Reading the Interface Between a Nanobody and an IS110 Transposase

The surface this binder covers is small and mixed. One side is a strand with a greasy residue and a positive charge, the other is a helix carrying acids and a glutamine, and between them runs a loop rich in nonpolar side chains. The target is an IS110 family transposase from Pseudomonas, or perhaps one domain of it, and such enzymes move pieces of DNA around genomes. The binder is a nanobody, a single antibody domain that reaches its target mostly through three loops: CDR1, CDR2 and CDR3.

Target sequence: MISYFVGLDVSKATLDVGFLPESIPQFQVRNDSEGFAQLIACLNELEVERVLLEATGGYERAVFKALRLEGLNVVRVNPRRCRDYASAMGKIAKTDKIDAQMLARFARDFEDCRR

Starting nanobody: EVQLQASGGGLVQAGGSLRLSCAASGRTAFIIGYAWFRQAPGKEREFVTAIQRTGDSTSYTDSVKGRFTISRDNAKNTVYLEMNSLKPEDTAVYYCATAFRVLDDGDFSPSSFAYWGQGTQVTVSS

A model of the two together, with the target as the first chain:
């Protein structure tokens, strides 16, 4: 049984979805209710351990709510933690864009330090 | 992984009609859009039409506008191509393909499509 970690790169119009392990290719859906339904249908075919996205206080709110209502383990992480993770992995400069694949890796390595 | 099986090709006289079908199987929830391409002998594969899996967005190459109609049945994971007023220049192998991304930006190069069917031959005689 393979468990997947999922990263969501949220934009105004679209969601880019990355997976770890990379056996599932990255895909993109619309950032609207139809795209949420497509995303949920995809994730329901998998064993999903965690979905991770940046908490930007904007375009991510609707998809976060939709995934929570489906019972998925979705976490929102502030952009600073995403940058710190990327820097710790030696992957990007401070100004580089964090993509869906990086967020999927963070979903795998994420530790909830709050008790 | 997605498998695509196209059917419905054949021999038809100019002015006639054909309906192609392309059934998808496997991880079909990951399909975001469908397209039809065609390749005539000695020619490069060319874009014909595309449809997103959701919404009303369709696109057509100019030479088929008004004659061809793309449609889909999401419950059957099937895309169709209704071809009317067929011309000898429409003779080609027709391929269906799937995309794993939205097609709103108009990028219909073959590299934008993830999985391809084996094709079905359409021959239009004069």
């Amino acid at each position: 049984m393979i468990s997947y970690f999922v990263g969501l790169d949220v934009s105004k119009a679209t969601l880019d979805v990355g997976f770890l392990p990379e056996s599932i290719p990255q895909f993109q859906v619309r950032n609207d209710s139809e795209g949420f339904a497509q995303l949920i249908a995809c994730l329901n075919e998998l064993e999903v351990e965690r979905v991770l996205l940046e908490a930007t206080g904007g375009y991510e709110r609707a998809v976060f709510k939709a995934l929570r209502l489906e019972g998925l383990n979705v976490v929102r992480v502030n952009p600073r933690r995403c940058r710190d993770y990327a820097s710790a992995m030696g992957k990007i400069a401070k100004t580089d864009k964090i993509d869906a694949q990086m967020l999927a890796r963070f979903a795998r390595d994420f530790e909830d330090c709050r008790r | 992984e997605v498998q695509l099986q196209a059917s419905g090709g054949g021999l038809v006289q100019a002015g006639g009609s054909l309906r192609l079908s392309c059934a998808a199987s496997g991880r079909t929830a990951f399909i975001i859009g469908y397209a039809w391409f065609r390749q005539a002998p000695g020619k490069e594969r060319e874009f014909v039409t595309a449809i997103q899996r959701t919404g009303d967005s369709t696109s057509y190459t100019d030479s088929v506008k008004g004659r061809f109609t793309i449609s889909r049945d999401n419950a059957k994971n099937t895309v169709y191509l209704e071809m009317n007023s067929l011309k000898p220049e429409d003779t080609a192998v027709y391929y269906c393909a799937t995309a794993f991304r939205v097609l709103d930006d108009g990028d219909f190069s073959p590299s934008s499509f993830a999985y391809w069917g084996q094709g079905t031959q359409v021959t239009v005689s004069s």

Residues are numbered by simple count along each chain. On the target, the strand residues are Phe27 to Arg30, the helix offers Glu34, Gln38, Cys42 and Glu45, and the loop includes Ile24 and Pro25. In the starting design, CDR1 lays Ala29 and Phe30 against the helix and the greasy patch, CDR2 sets Thr54 on Glu34 and Gln38, and CDR3 runs along the strand, with Phe100 on Pro25 and Phe27 and Asp104 in a salt bridge with Arg30.

Everything here, structures and changes in binding alike, is computed; nothing was measured. Each variant is compared with the reference, meaning the best design so far.

Problem: I'd be much obliged if you could tell me whether Ile32Val/Gln52Glu/Thr54Asn/Arg101Lys improves the predicted affinity of this binder for the target. The edits touch all three loops.

Solution: Yes, predicted affinity improves, and this variant becomes the reference. Gln52 had no steady contact, while Glu52 forms a salt bridge with the target's Arg30. Asn54 still packs on Glu34 and adds a hydrogen bond to Gln38. Val32 and Lys101 now pack on Gln28, which their predecessors only grazed. Phe30 loses Leu46. A likely reason for the gain is the new pairing of opposite charges at Arg30, though the four edits came together.

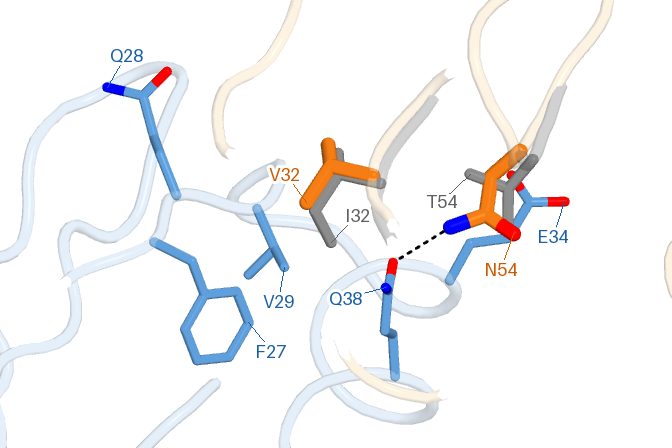
Close-up of Ile32Val and Thr54Asn, with the old side chains gray, the new ones orange, and the target's Phe27, Gln28, Val29, Glu34 and Gln38 blue. Throughout, dashed lines are the polar contacts of just the one model drawn; the text counts only contacts that most of the models share.

Problem: Could Arg53Tyr/Gly55Ala/Phe100Tyr give the binder a tighter hold on the target? Two edits sit in CDR2 and one in CDR3.

Solution: No, a much looser hold is predicted, and the reference stays. Phe100 packs on the target's Phe27; Tyr100 packs on Pro25 instead, keeping the backbone pairing with Gln28. Tyr53 grazes Gln38 just as Arg53 did, and Ala55 brushes Arg30 rather than Glu34. Elsewhere, Ala29 loses its backbone hydrogen bond to Gln38 and Asn54 its packing on Glu34. Tyrosine's added polar group may suit this greasy spot poorly, but the edits can't be separated.

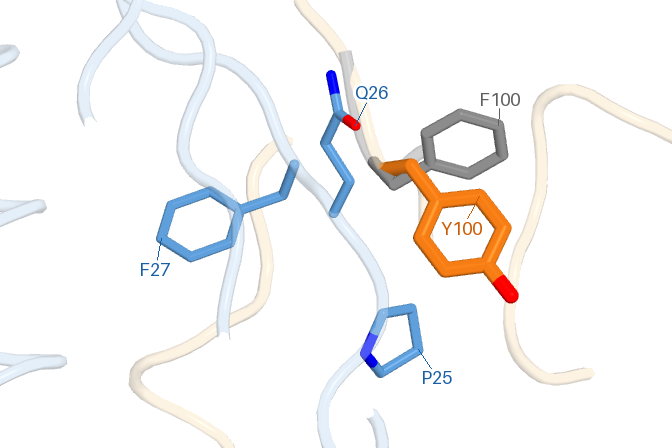
Close-up of Phe100Tyr, with the target's Pro25, Gln26 and Phe27.

Problem: With respect to the target, would you kindly let me know whether the Gly33Ala/Arg53Lys/Phe100Asn variant is predicted to be an improvement on the reference?

Solution: No, it is predicted to be roughly equal, so the reference is kept. Asn100 still packs on the target's Phe27 and keeps its backbone pairing with Gln28. Lys53 only grazes Gln38, as Arg53 did, and residue 33 touches nothing steadily in either form. Val102 gains a backbone pairing with Gln28, while Asn54 loses its packing on Glu34. The near-tie fits a set of edits that leaves the main contacts standing, and Lys53 keeps the positive charge of Arg53.

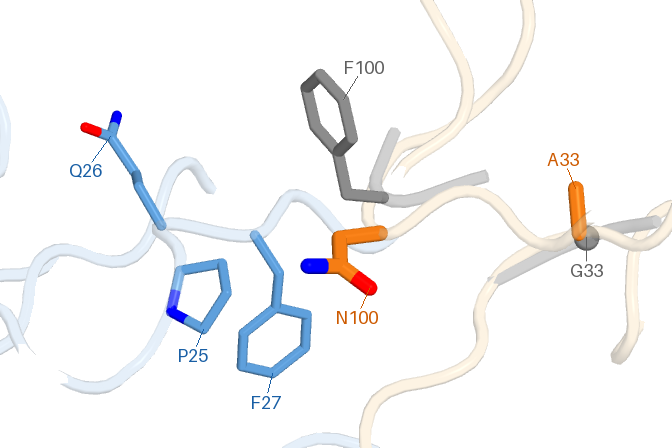
Close-up of Phe100Asn and Gly33Ala, with the target's Pro25, Gln26 and Phe27.

Problem: Any predicted binding penalty from Phe30Leu/Arg53Ala/Phe100Tyr? One edit falls in each loop.

Solution: Yes, a large penalty is predicted, and the reference doesn't change. In the reference, Phe30 fills a greasy patch made by the target's Phe19, Ile24, Phe27 and Cys42, Phe100 packs on Phe27, and Arg53 just grazes Gln38. The model can't place this variant reliably, so its new contacts can't be read. Replacing Phe30 with the smaller, non-aromatic leucine might cost packing, but that is only one of three candidates.

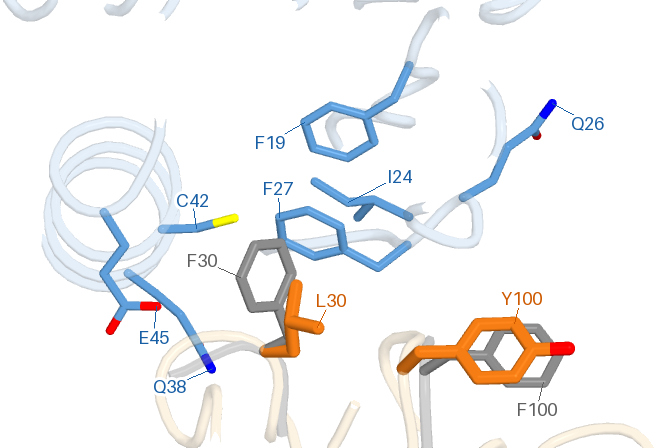
Close-up of Phe30Leu and Phe100Tyr, with the target's Phe19, Ile24, Gln26, Phe27, Gln38, Cys42 and Glu45.

Problem: I'd be much obliged if you could tell me whether Val32Ser/Arg53Thr/Asn54Arg improves the predicted affinity of this binder for the target.

Solution: No, predicted affinity drops sharply, and the reference holds its place. Val32 packs on the target's Gln28; Ser32 instead makes a hydrogen bond to that residue's backbone. Arg54 packs on both Glu34 and Gln38 but gives up the hydrogen bond Asn54 made to Gln38. Thr53 loses even the light touch of Arg53, while Val102 gains packing on Thr14. With contacts both won and lost, the picture doesn't account for so large a drop.

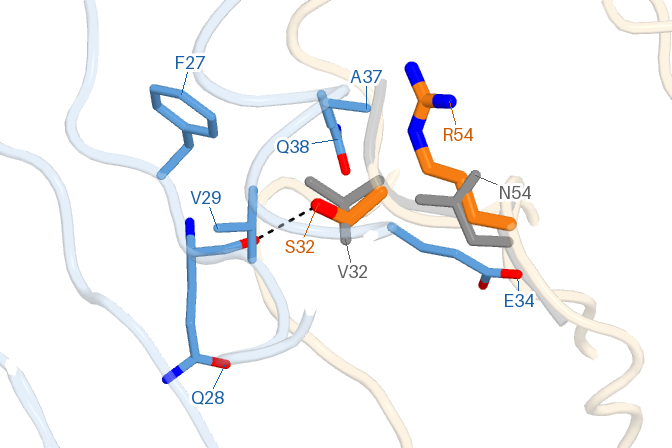
Close-up of Asn54Arg and Val32Ser, with the target's Phe27, Gln28, Val29, Glu34, Ala37 and Gln38.

Problem: Could Ala29Leu/Val32Phe/Lys101Phe give the binder a tighter hold on the target? All three edits bring in larger or greasier side chains.

Solution: No, the hold is predicted to be far looser, and the reference remains. There, Ala29 sits on the target's Cys42 with a backbone hydrogen bond to Gln38, while Val32 and Lys101 both pack on Gln28. The variant has no dependable modelled placement, so what the new side chains touch is unknown. Extra bulk may be hard to fit where small residues lie close to the target, though no single edit can be blamed.

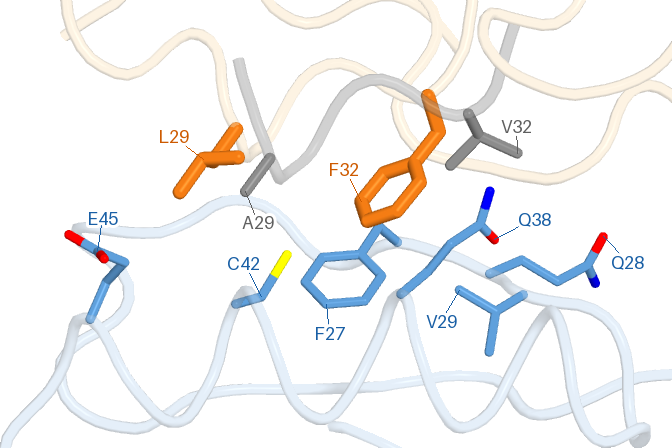
Close-up of Val32Phe and Ala29Leu, with the target's Phe27, Gln28, Val29, Gln38, Cys42 and Glu45.

Problem: With respect to the target, would you kindly let me know whether the Arg27Thr/Glu52Tyr/Gly55Pro variant is predicted to be an improvement on the reference?

Solution: No, it is predicted to be a long step backward, and the reference carries on. Glu52 holds the target's Arg30 in a salt bridge, Arg27 brushes Ile24, Glu45 and Leu46, and Gly55 skims Glu34. The variant's own pose is too uncertain to interpret. Tyrosine carries no negative charge to offer Arg30, so losing that salt bridge is a plausible part of the cost, alongside the other two edits.

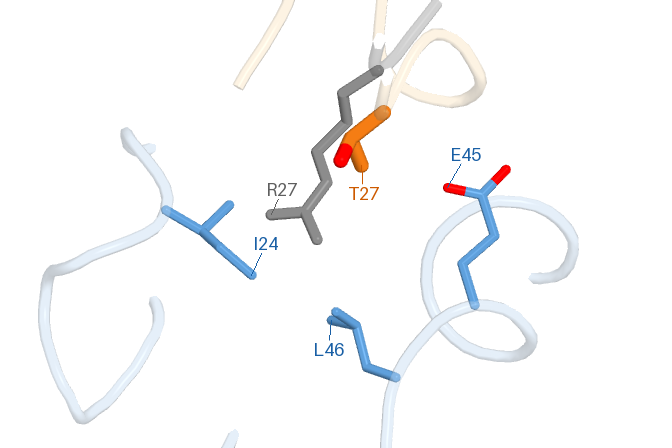
Close-up of Arg27Thr, with the target's Ile24, Glu45 and Leu46.

Problem: Any predicted binding penalty from Ile31Met/Phe100His/Lys101Arg?

Solution: Yes, a heavy one is predicted, and the reference is unchanged. Yet the edited positions look much as before. Met31 keeps the backbone hydrogen bond to the target's Gln38, His100 still packs on Phe27 and pairs through its backbone with Gln28, and Arg101 still packs on Gln28. The one listed loss is Asn54's packing on Glu34. These contacts don't explain a drop of this size.

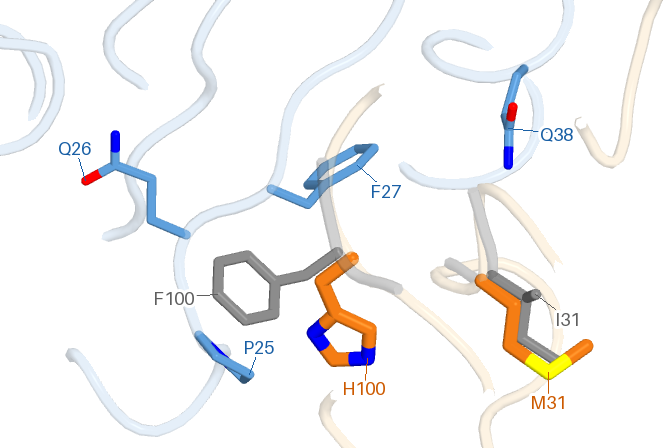
Close-up of Phe100His and Ile31Met, with the target's Pro25, Gln26, Phe27 and Gln38.

Problem: I'd be much obliged if you could tell me whether Ala29Tyr/Phe100Trp/Lys101His/Asp104Gln improves the predicted affinity of this binder for the target.

Solution: No, predicted affinity falls a long way, and the reference stands. Ala29 is a small residue resting on the target's Cys42, Phe100 packs on Phe27, Lys101 packs on Gln28, and Asp104 forms a salt bridge with Arg30. No trustworthy arrangement emerges for the variant. Glutamine is uncharged and can't replace that salt bridge, which may contribute, but four simultaneous edits leave the cause open.

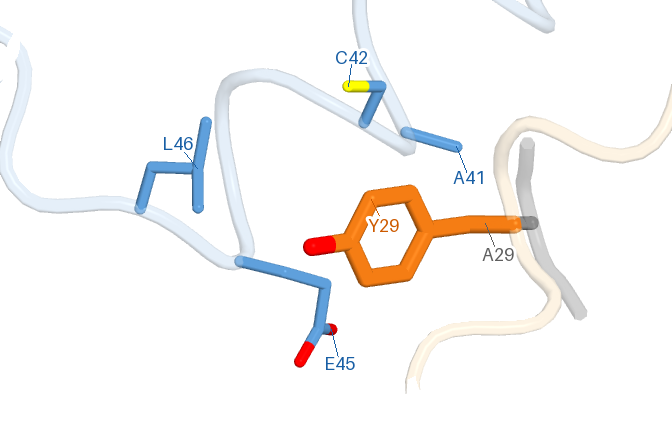
Close-up of Ala29Tyr, with the target's Ala41, Cys42, Glu45 and Leu46.

Problem: Could Phe30Pro/Ile31Met/Arg53Ala/Gly55Asn give the binder a tighter hold on the target? Two neighbors change in CDR1 and two nearby residues in CDR2.

Solution: No, a far looser hold is predicted, so the reference is retained. Phe30 packs on the target's Phe19, Ile24, Phe27 and Cys42, and Ile31 next door makes a backbone hydrogen bond to Gln38. Arg53 and Gly55 make only light contact. The modelled variant doesn't settle into a readable position. Proline lacks phenylalanine's aromatic ring, so weaker packing in the greasy patch is a reasonable suspicion, not a demonstrated cause.

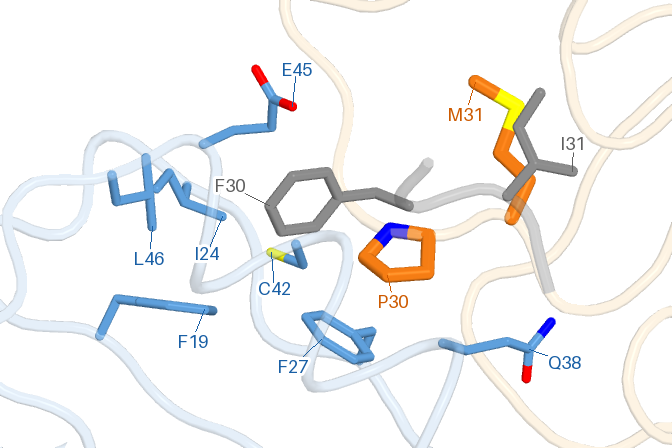
Close-up of Phe30Pro and Ile31Met, with the target's Phe19, Ile24, Phe27, Gln38, Cys42, Glu45 and Leu46.

Problem: With respect to the target, would you kindly let me know whether the Ala29Ser/Phe30Leu/Phe100Asn variant is predicted to be an improvement on the reference?

Solution: Yes, an improvement is predicted, and this variant becomes the new reference. Ser29 keeps what Ala29 had, the packing on the target's Cys42 and the backbone hydrogen bond to Gln38, and adds a hydrogen bond to Glu45. Leu30 gives up Phe19 and Cys42 but packs on Ile24, Pro25 and Phe27. Asn100 holds the same contacts as Phe100. The small, polar serine probably helps by satisfying Glu45, though its share of the gain isn't isolated.

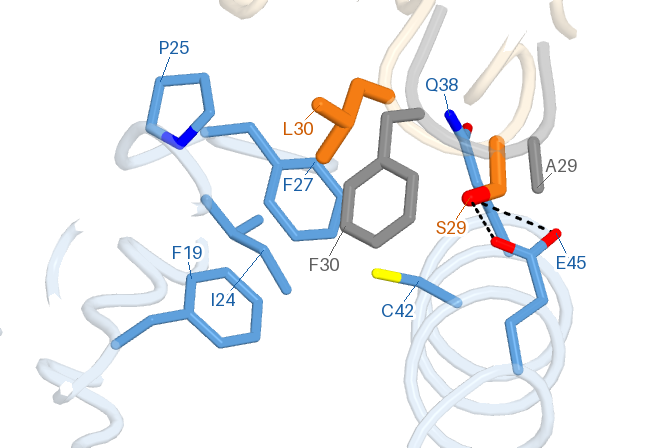
Close-up of Phe30Leu and Ala29Ser, with the target's Phe19, Ile24, Pro25, Phe27, Gln38, Cys42 and Glu45.

Problem: Any predicted binding penalty from Arg27Ile/Ser29His/Asn100Ile/Asp104Trp?

Solution: Yes, a large penalty is predicted, and the reference stays put. In it, Arg27 packs on the target's Ile24 and forms a salt bridge with Glu45; Ile27 makes no steady contact. Trp104 packs on Ala13 and Thr14 but drops Asp104's salt bridge with Arg30. His29 keeps its hydrogen bonds and touches more of the helix, and Ile100 adds Pro25 to its packing. The likeliest reading is that the added packing doesn't repay two lost charge pairs.

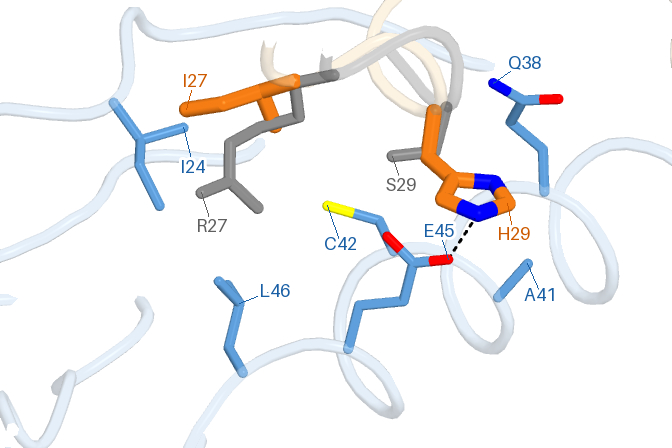
Close-up of Ser29His and Arg27Ile, with the target's Ile24, Gln38, Ala41, Cys42, Glu45 and Leu46.

Problem: I'd be much obliged if you could tell me whether Ser29Ile/Leu30Phe/Asn54Ser improves the predicted affinity of this binder for the target. The second edit restores the starting residue at position 30.

Solution: No, predicted affinity drops steeply, and the reference is kept. Ile29 packs on the target's Ala41 and Cys42 but loses the hydrogen bond to Glu45, and Arg27 lets go of its salt bridge with that same acid. Phe30 regains Phe19 and Cys42. Ser54 merely skims Glu34 and no longer bonds to Gln38. Small gains appear at Arg27, Gly55 and Val102. Isoleucine has no polar group for Glu45, which may be part of the loss.

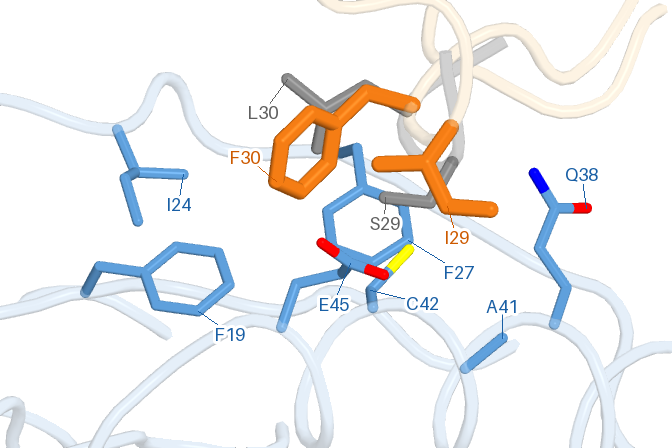
Close-up of Leu30Phe and Ser29Ile, with the target's Phe19, Ile24, Phe27, Gln38, Ala41, Cys42 and Glu45.

Problem: Could Arg53Phe/Gly55Lys/Asp104Ile give the binder a tighter hold on the target?

Solution: No, the predicted hold is much looser, and the reference persists. Arg53 and Gly55 only graze the target's Gln38 and Glu34, whereas Asp104 forms a salt bridge with Arg30. The model gives no firm position for the variant, so whether Lys55 reaches Glu34 can't be told. Isoleucine can't pair with a positive charge, which makes position 104 a fair suspect among the three.

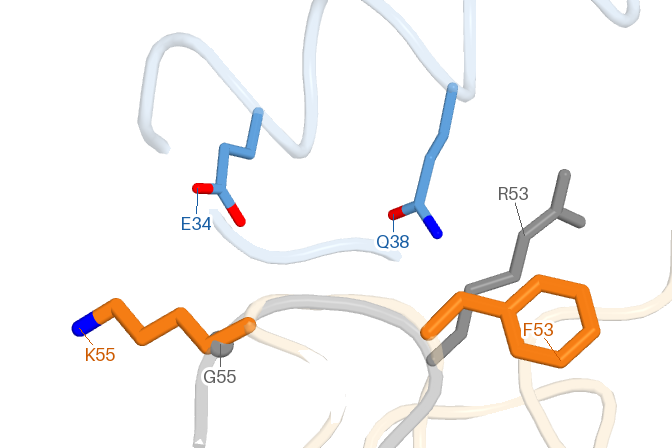
Close-up of Gly55Lys and Arg53Phe, with the target's Glu34 and Gln38.

Problem: With respect to the target, would you kindly let me know whether the Arg53Phe/Asn54Asp/Asn100Ser variant is predicted to be an improvement on the reference?

Solution: No, it is predicted to be a big step backward, and the reference goes on as before. Asn54 packs on the target's Glu34 and bonds to Gln38, Asn100 packs on Phe27 and pairs with Gln28 through its backbone, and Arg53 is barely involved. The variant's placement is unreliable. Asp54 would put a negative charge near the acidic Glu34, so repulsion is a reasonable guess, with the other edits still in play.

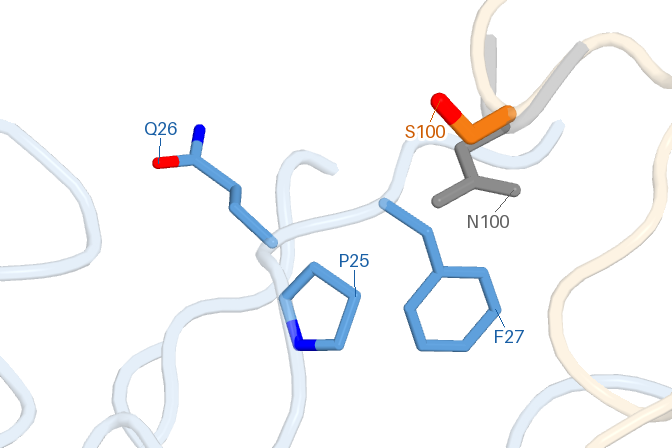
Close-up of Asn100Ser, with the variant laid onto the earlier design's pose near the target's Pro25, Gln26 and Phe27.

Problem: Any predicted binding penalty from Ser29Thr/Asn54Tyr/Asp104Leu?

Solution: Yes, a severe one is predicted, and the reference survives. Thr29 packs on the target's Ala41, Cys42 and Glu45 and keeps the backbone hydrogen bond to Gln38, but loses the one to Glu45. Tyr54 packs on Glu34 and Gln38 without Asn54's hydrogen bond. Leu104 only brushes Arg30, where Asp104 had a salt bridge. The uncharged leucine probably accounts for some of the damage; how much is unclear.

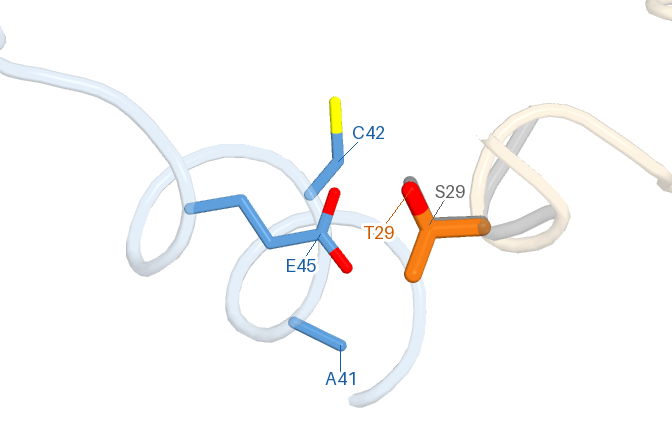
Close-up of Ser29Thr, with the target's Ala41, Cys42 and Glu45.

Problem: I'd be much obliged if you could tell me whether Gly33Ala/Ser109Lys/Phe113Met improves the predicted affinity of this binder for the target. The first edit is in CDR1 and the others are in CDR3.

Solution: Yes, predicted affinity improves, and this variant takes over as the reference. None of the three residues contacts the target steadily, before or after. The one listed gain is at an unedited position, where Gly55 makes a backbone hydrogen bond to the target's Glu34. The edits may act indirectly, through the nanobody's own loops, but the contacts don't show how.

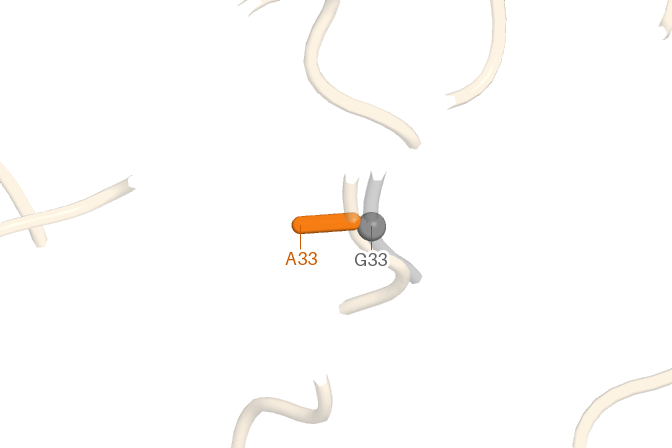
Close-up of Gly33Ala, where no target residue is close enough to be drawn.

That last variant is the best design overall, and it is predicted to bind far better than the starting one.

Final nanobody: EVQLQASGGGLVQAGGSLRLSCAASGRTSLIVAYAWFRQAPGKEREFVTAIERNGDSTSYTDSVKGRFTISRDNAKNTVYLEMNSLKPEDTAVYYCATANKVLDDGDFKPSSMAYWGQGTQVTVSS

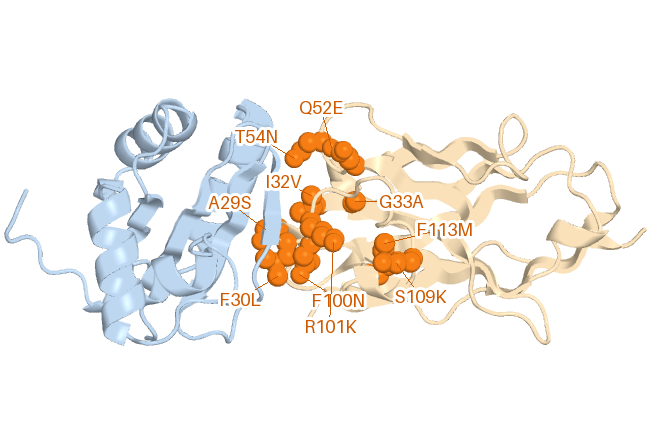
The whole final complex, with the target pale blue, the binder pale orange, and the side chains that differ from the start as orange spheres.

What does this target want from a binder? The predictions favor answering its charges first. Arg30 calls for acids, supplied by Glu52 and Asp104. Every variant that replaces either one is predicted to do far worse, always with other edits alongside. Glu45 favors a basic residue at 27 and a small polar one at 29. Serine is the best choice seen there, while larger or greasier residues, and even threonine, appear only in losing variants.

For Glu34 and Gln38, asparagine at 54 is the favored fit, able to pack on one and bond to the other. Arginine, serine, aspartate and tyrosine there all come with large predicted losses. Gly55 is best left alone, since each replacement tried falls in a poor variant. Arg53 adds little direct contact, and lysine is the only substitute found in a variant that holds level.

The greasy patch around Ile24, Pro25 and Phe27 wants a nonpolar side chain at 30. Leucine serves in the final design, though it also appears in a failed combination, so its neighbors matter. At 100, both phenylalanine and asparagine work beside Phe27, while tyrosine, histidine, tryptophan, isoleucine and serine appear only in losing company. Along the strand, Val32 and Lys101 on Gln28, with Val102 on Val29 and Arg30, complete the hold.

The predictions advise against trading a charge pair for bulk, or crowding position 29. They also leave room for edits away from the interface, whose benefit the contacts can't yet explain. Because most edits arrived in groups, these are leanings to test one at a time, not settled rules.